# A nanobody against the strand surface of a DUF4625 protein

The site posed a problem of mixed chemistry: beta strands that presented greasy side chains alongside polar ones and backbone groups, with charged loops nearby. The target was a DUF4625 domain-containing protein from a Bacteroidota bacterium, and the binder was a nanobody. All structures and binding effects here were predicted by computation, and none was measured.

Target sequence: MKNTLKTLLIATLIISLSACKDDESTPEPPAVNFLFADPISEKAYGFGDTVHINGVITFDNELHGYELNIHSEHFDSTVHTVHNHEDGKTIHVHSHWVNDLTHHTDMTLTIDALTDHDGTKGTKVIHFHCHPM

Starting nanobody: QVQLVESGGGLVQPGGSLRLSCAASRSVSSFALVGWYRQAPGKERESVASHFLGLATEYADSVKGRFTISRDNAKNTVYLQMNSLKPEDTAVYYCTTQSEGDEEKSWGQGTQVTVSS

The predicted pose of the binder on its target:
């Protein structure tokens, strides 16, 4: 009795990797909390408007600074960066950037809060918009 | 889910005062951020006052020294005291809250403040 099956199911081999790692996990640290008053999500800024960045980052353990980036999607470029090296359980974020862009663009603000010295981090993303003159 | 209801808006003459109230469906002592925002006709919303629980209070430069955010835990209410009101303070005022661990703010429906002779 000859059963020839044309089975091209290669995609089923990938599933097993996730299960093997769960048994050796350490407990994850508490999550980083991001409390930002500004920018307001999806707010539009005109040419010459100041984009204020006002917020607080908290963590149950010690934070080891943060990195902050504003990226323009239209220009595919970083327009503002902050590197903060403050240690503590609470870090205030106060920064600003003045919109001088010459085309309509979606903007991505990313804040990475460092939770240890080997690059482990919590991340906050806020979207907003910029208009030209 | 947090429900926020603003009240206390109205028509007032320049130089007058109003106190806005924001009644919350959850204890105001549990919020990590409370704030007031406003939106004037034809403009984007702007922050007016922000209070980070146990930490700091920030005010917009245009209202600094005239407006005060506060809360009353017994009444479960956040307030905005607005003094020396100017026509440029005319806007819909929104209350906001954010609990620790929440990704987004909760917003009220707003209360109209009109400053006009």
């Amino acid at each position: 009795m000859k059963n020839t099956l044309k089975t091209l199911l290669i995609a089923t081999l990938i599933i097993s990797l996730s299960a093997c790692k769960d048994d050796e996990s350490t407990p994850e640290p508490p999550a980083v909390n991001f409390l930002f008053a500004d920018p307001i999500s999806e707010k539009a800024y005109g040419f010459g408007d100041t984009v204020h960045i006002n917020g607080v980052i908290t963590f149950d353990n010690e934070l080891h600074g943060y990195e902050l980036n504003i990226h323009s999607e239209h220009f595919d470029s970083t327009v503002h960066t902050v590197h903060n090296h403050e240690d503590g359980k609470t870090i205030h974020v106060h920064s600003h950037w003045v919109n001088d862009l010459t085309h309509h663009t979606d903007m991505t603000l990313t804040i990475d809060a460092l939770t240890d010295h080997d690059g482990t981090k919590g991340t906050k993303v806020i979207h907003f918009h910029c208009h030209p003159m | 889910q947090v429900q926020l209801v603003e009240s206390g808006g109205g028509l007032v003459q320049p130089g007058g005062s109003l106190r806005l109230s924001c009644a919350a469906s959850r204890s105001v002592s549990s919020f990590a951020l409370v704030g007031w925002y406003r939106q004037a006709p034809g403009k984007e919303r702007e922050s007016v006052a922000s209070h980070f629980l146990g930490l700091a209070t920030e005010y917009a430069d245009s209202v600094k020294g005239r407006f005060t955010i506060s809360r009353d835990n017994a009444k479960n209410t956040v307030y905005l005291q607005m003094n020396s009101l100017k026509p440029e303070d005319t806007a819909v005022y929104y209350c906001t809250t954010q609990s620790e661990g929440d990704e987004e703010k909760s917003w009220g429906q707003g209360t109209q403040v009109t400053v006009s002779s």

Numbering runs sequentially along each chain, without an antibody scheme. Every swap was made in the binder, on the best design up to that point, called the parent sequence.

## The strand around target L35

Trial 1 was L33->V in CDR1, where the leucine had rested against target L35. It ranked far worse, and no reliable pose emerged. Valine is shorter and branches closer to the backbone, so it may have fitted this spot less well.

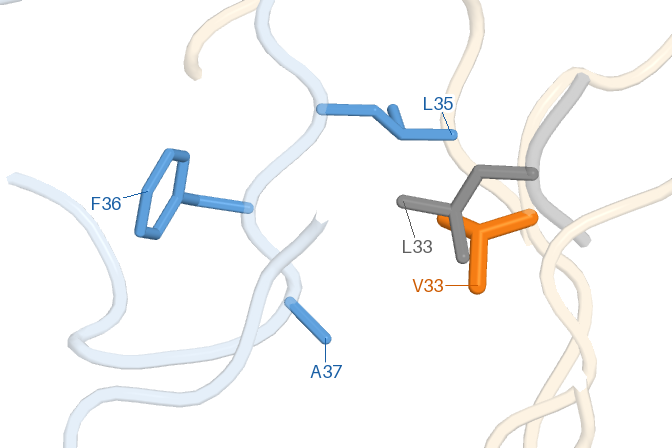
L33->V near target L35, F36 and A37, with the old side chain gray, the new one orange and target residues blue. Each close-up shows one of several predicted models, with close polar atoms joined by dashes; the text follows the consensus of the predictions, so the two can differ.

Trial 2, Q98->Y, replaced a CDR3 glutamine that also touched target L35. The predicted effect was strongly negative. The complex could not be placed with confidence, perhaps because a rigid ring was hard to accommodate here.

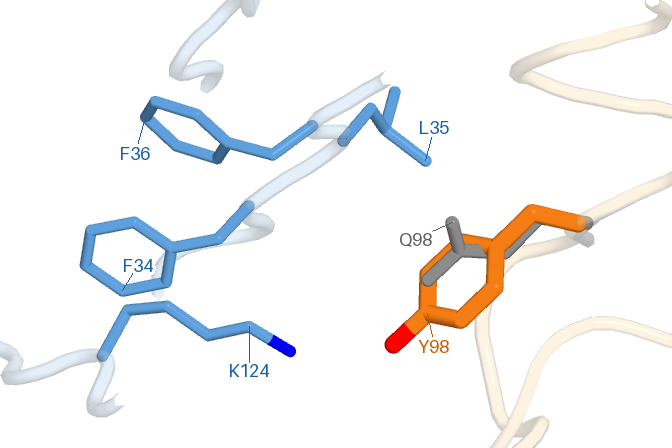
Q98->Y laid onto the parent's pose, near target F34, L35, F36 and K124.

In trial 3, K105->F changed a CDR3 lysine that hydrogen-bonded to the backbone of target F36. The swap was predicted to be highly deleterious and left the binding geometry uncertain. A phenyl ring cannot donate that hydrogen bond, a plausible cause.

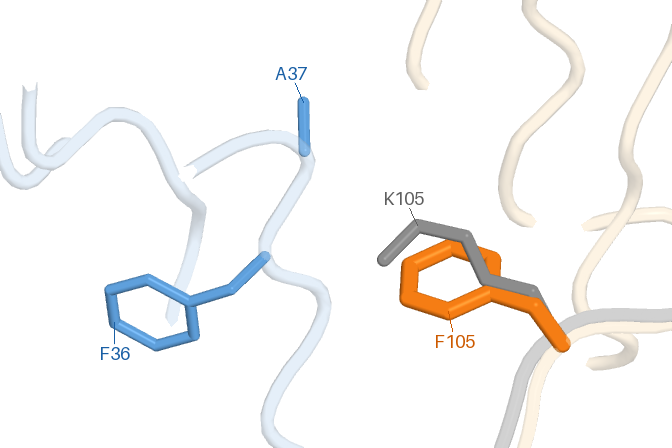
K105->F laid onto the parent's pose, beside target F36 and A37.

Trial 4 put Q98->R at the glutamine beside target L35. This variant ranked much worse, with no dependable pose. Arginine is polar too, but its extra length and charge may have been unsuitable.

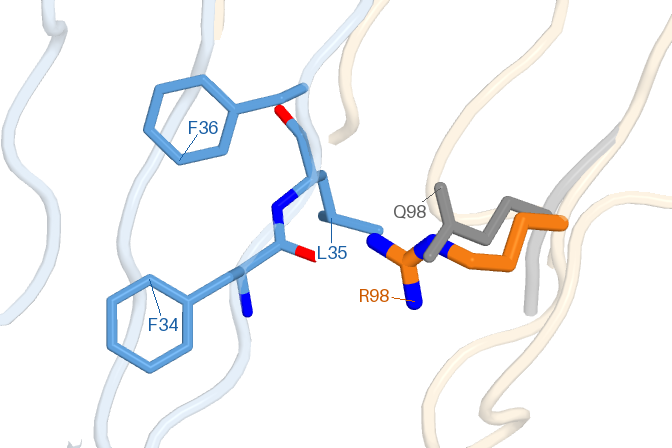
Q98->R laid onto the parent's pose, with target F34, L35 and F36.

Trial 5, Q98->I, offered target L35 a hydrocarbon in place of the same glutamine. The predicted effect was again very negative, and the pose unresolved. With aromatic, cationic and aliphatic replacements all faring badly, the position seemed to need glutamine's particular shape or neutral amide.

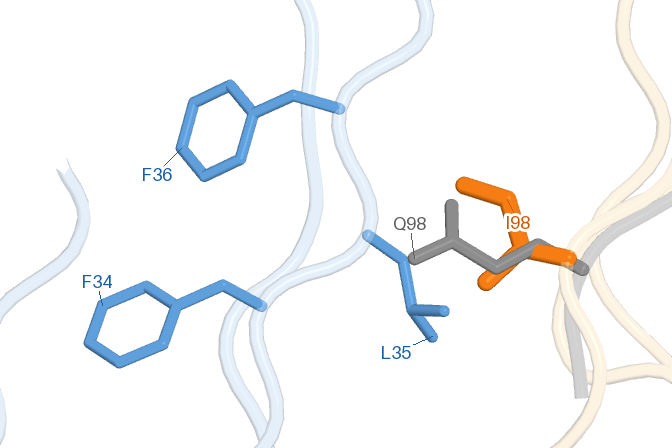
Q98->I laid onto the parent's pose, near target F34, L35 and F36.

## Target N33 and the histidine strand

Trial 6 combined L33->V + E58->I + G101->Y. Binder L33 had touched target L35, E58 in CDR2 had lain against target H94, and the backbone of G101 in CDR3 had hydrogen-bonded to target N33. The combination ranked worse.

In a shifted pose, V33 still reached target L35 and I58 met target N54 and H94, but Y101 had no stable partner. Binder Y37 gained a hydrogen bond and packing with target D38, while contacts with target K43, I40 and T90 were lost and binder E44 approached the like-charged target D49. No single swap could be blamed.

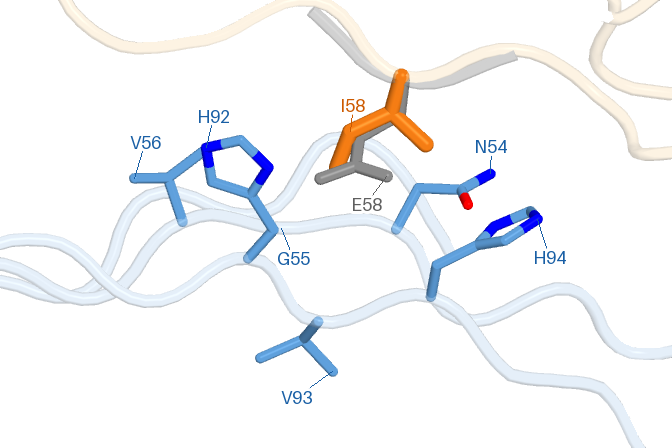
E58->I with the old binder laid onto the new pose, near target N54, G55, V56, H92, V93 and H94.

Trial 7 was G101->A alone, at the glycine whose backbone bonded to target N33. It was predicted to be strongly deleterious. The pose moved, A101 made no lasting contact, and the hydrogen bonds from binder E100 to target N33 and from the binder E103 backbone to target K124 disappeared. Since tyrosine had also lost the contact, the loop probably needed a backbone shape or close approach that only glycine allowed.

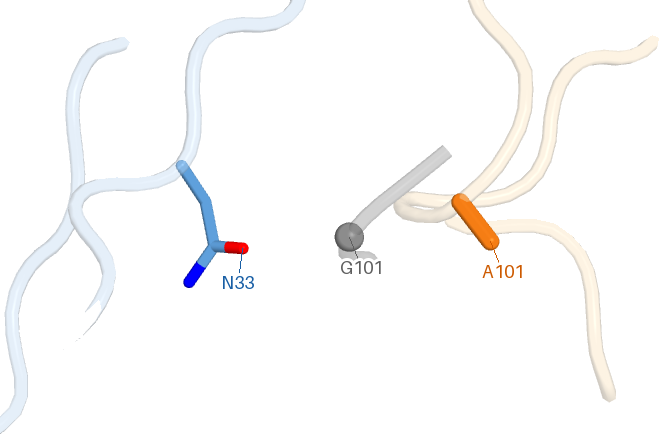
G101->A beside target N33.

Trial 8 isolated E58->I, at the glutamate lying against target H94. The predicted effect was positive, and the variant became the parent sequence. Isoleucine kept H94 and added target N54. The glutamate had shown only packing, a job that a hydrocarbon could probably do without the cost of partly burying a charge.

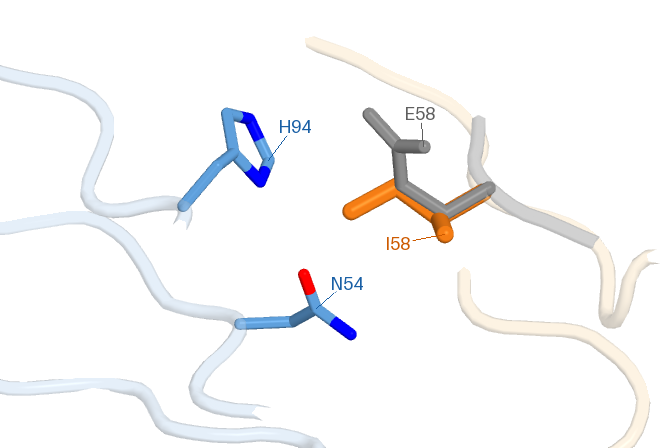
E58->I with target N54 and H94.

In trial 9, A56->I enlarged a CDR2 alanine that only grazed target H92. The swap was predicted to be neutral and was not kept. Isoleucine settled against the histidine, but the fuller contact brought no evident advantage.

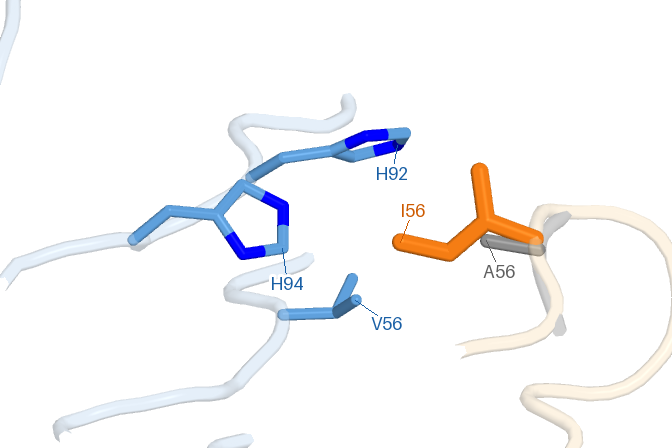
A56->I near target V56, H92 and H94.

Trial 10 made E100->L in CDR3, where the parent's glutamate leaned on target N33 without a hydrogen bond. This was predicted to be beneficial and was carried forward. Leucine retained the N33 contact, and binder Q98 gained a hydrogen bond to the backbone of target F34. Removing another charge from a packing role may have helped CDR3 settle against the strand.

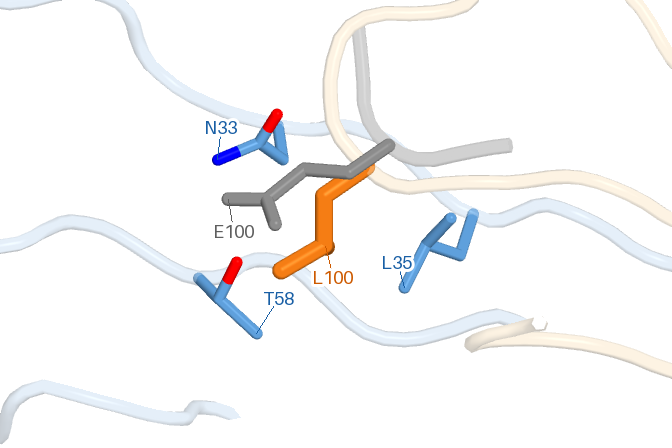
E100->L among target N33, L35 and T58.

## Target V56, T90 and the F36 backbone

Trial 11 joined F52->L + L55->I + K105->T. In CDR2, F52 had spanned target L35, G55 and V56, and L55 had touched target V56 and T90; binder K105 had bonded to the target F36 backbone. The trio ranked far worse.

L52 lost target G55, I55 lost target V56, and T105 had no persistent contact. Binder L53 reached target L35, but the hydrogen bonds of binder Q98, G101 and E103 vanished. Reduced CDR2 coverage and the shorter residue at 105 were both plausible contributors.

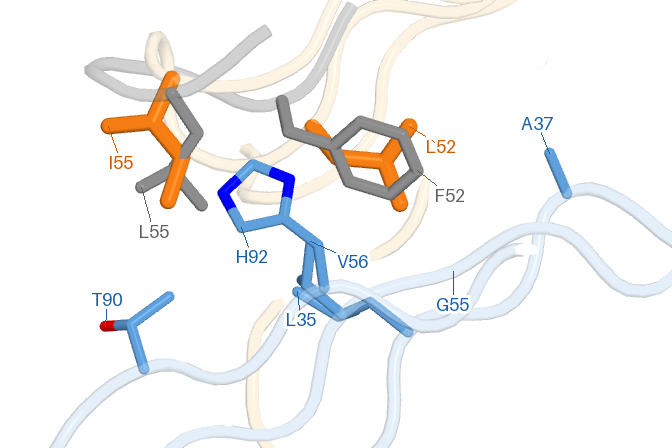
F52->L + L55->I with target L35, A37, G55, V56, T90 and H92.

Trial 12 repeated K105->F on the current parent sequence, whose lysine still bonded to the target F36 backbone. The predicted effect was heavily negative. This time a pose was available: the ring lay against target A37, and the F36 bond was gone, along with those from binder Q98 to target F34 and binder E103 to target K124. Lysine's long reach and terminal donor apparently helped hold the rest of CDR3 in place.

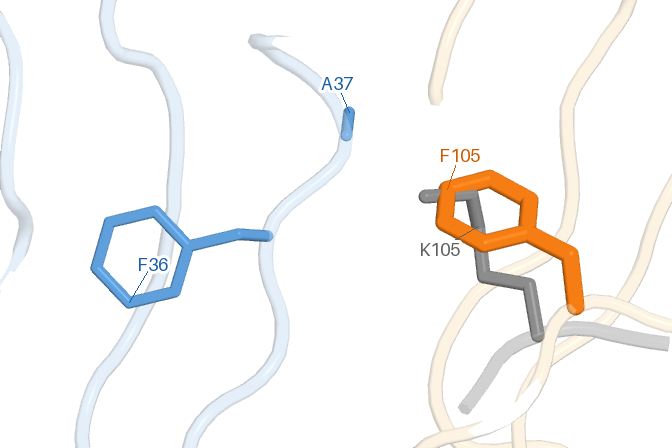
K105->F beside target F36 and A37.

Trial 13 comprised L33->A + L55->R + S99->R. Binder L33 had contacted target L35, binder L55 had met target V56 and T90, and S99 in CDR3 had no regular partner. The set was predicted to be severely deleterious. Without a trustworthy pose, the loss of leucine bulk could not be separated from the arrival of the arginines.

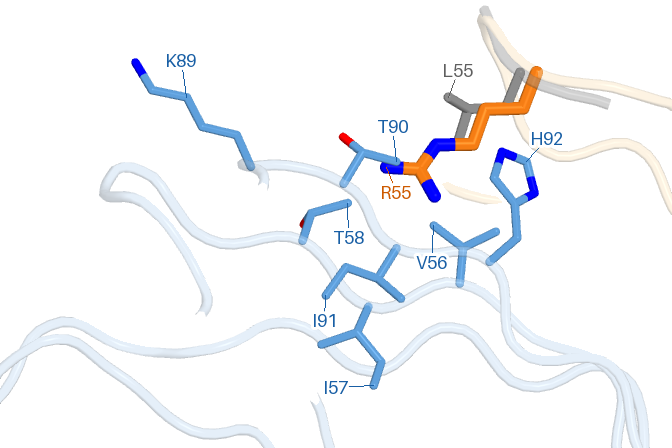
L55->R laid onto the parent's pose, near target V56, I57, T58, K89, T90, I91 and H92.

## Target F34 and L35

Trial 14, A32->G, removed a CDR1 methyl group that sat against target L35. The ranking was essentially unchanged, and the parent sequence stayed. Glycine only brushed L35, while binder Y37 picked up contact with target A37. The methyl seemed to contribute little.

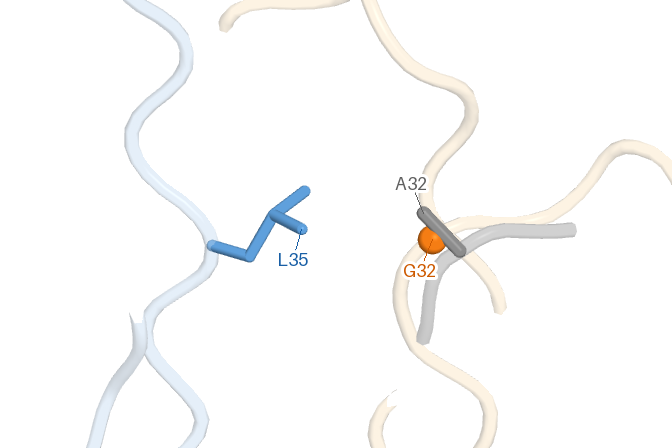
A32->G next to target L35.

Trial 15 was Q98->E, at the glutamine that touched target L35 and bonded to the target F34 backbone. It ranked worse. Glutamate preserved the L35 contact but lost the hydrogen bond, and the binder E103 bond to target K124 went too. Glutamate has nearly the same shape but lacks the amide NH, suggesting that glutamine donated to a backbone carbonyl. Shape alone was apparently not enough, though this loss was milder than those with tyrosine, arginine or isoleucine.

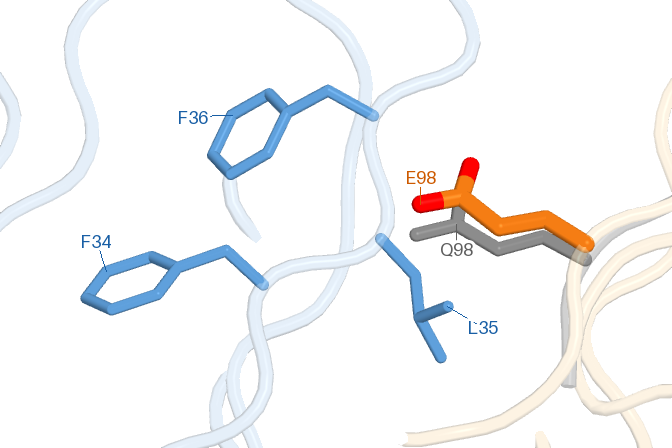
Q98->E with target F34, L35 and F36.

## CDR2 opposite target H92

Trial 16 brought together L55->G + A56->I + D102->E. Binder L55 had rested on target V56 and T90, binder A56 had scarcely reached target H92, and D102 in CDR3 had no consistent contact. The combination was predicted to be beneficial and became the parent sequence.

Neither G55 nor E102 held a target contact, I56 lay against target H92, and binder L53 now met target L35 and T58. Glycine may have let CDR2 rearrange to bring L53 in. A56->I alone had been neutral and the other swaps were never isolated, so the gain belonged to the set.

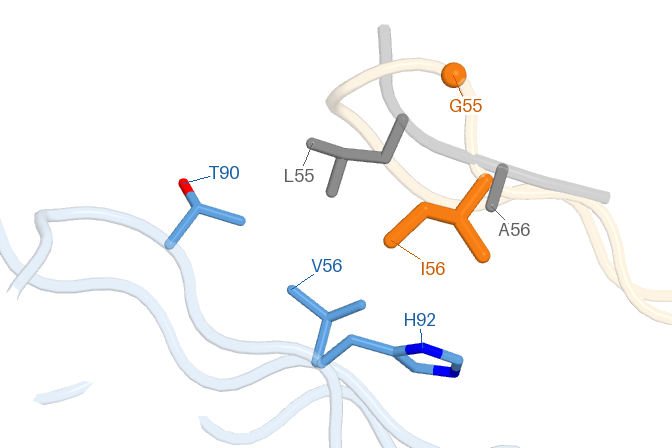
L55->G + A56->I near target V56, T90 and H92.

Trial 17 made I56->L, at the isoleucine touching target H92. The predicted effect was negligible, and isoleucine was retained. Leucine made the same contact, suggesting that branching mattered little here.

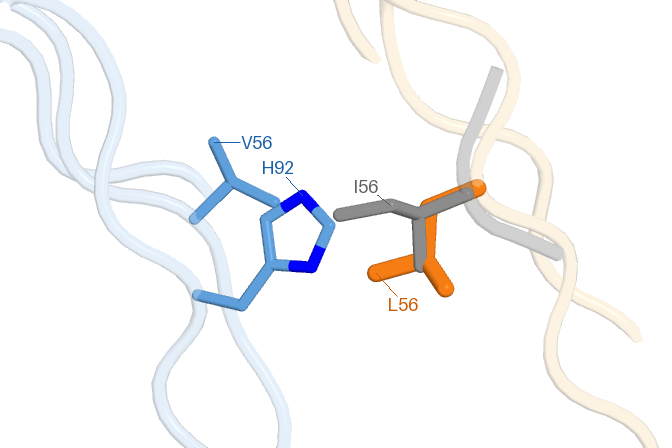
I56->L beside target V56 and H92.

## The whole interface

The best design came from trial 16 and carried L55->G + A56->I + E58->I + E100->L + D102->E. It ranked far better than the start, with a confidently predicted interface that also included a salt bridge from binder E104 to target K124.

Final nanobody: QVQLVESGGGLVQPGGSLRLSCAASRSVSSFALVGWYRQAPGKERESVASHFLGGITIYADSVKGRFTISRDNAKNTVYLQMNSLKPEDTAVYYCTTQSLGEEEKSWGQGTQVTVSS

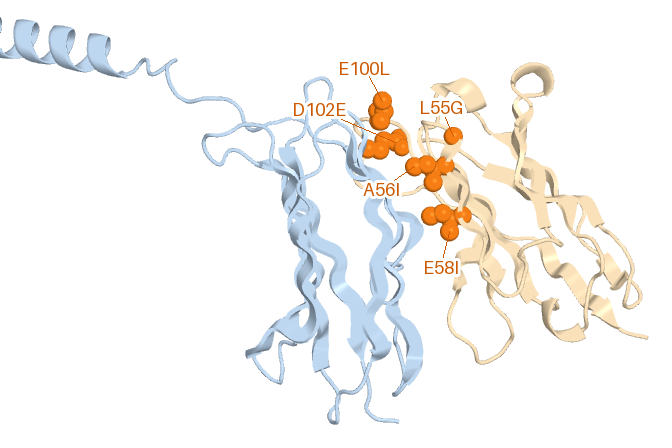
The final complex, with the target pale blue, the binder pale orange and side chains that differ from the start as orange spheres.

## What this target wants from a binder

The predictions favored a hydrophobic cover over target L35, supplied by binder L33, F52 and L53, with precise hydrogen bonds alongside. Those called for glutamine's neutral amide at binder 98 for the target F34 backbone, lysine at 105 for the target F36 backbone, and glycine at 101 facing target N33. Binder framework residues Y37, E44, R45 and S47 engaged target A37, D38, I40, K43 and A44, but were never varied.

Where glutamate merely packed, aliphatic side chains were preferred: isoleucine at binder 58 by target N54, and leucine at 100 by target N33. Binder positions 32 and 56 tolerated the modest changes tried, and glycine at 55 was favored as part of a combination.

The predictions argued against shortening binder L33, adding a side chain at 101, or replacing the hydrogen-bond donors at 98 and 105, even with residues that could still pack against the target.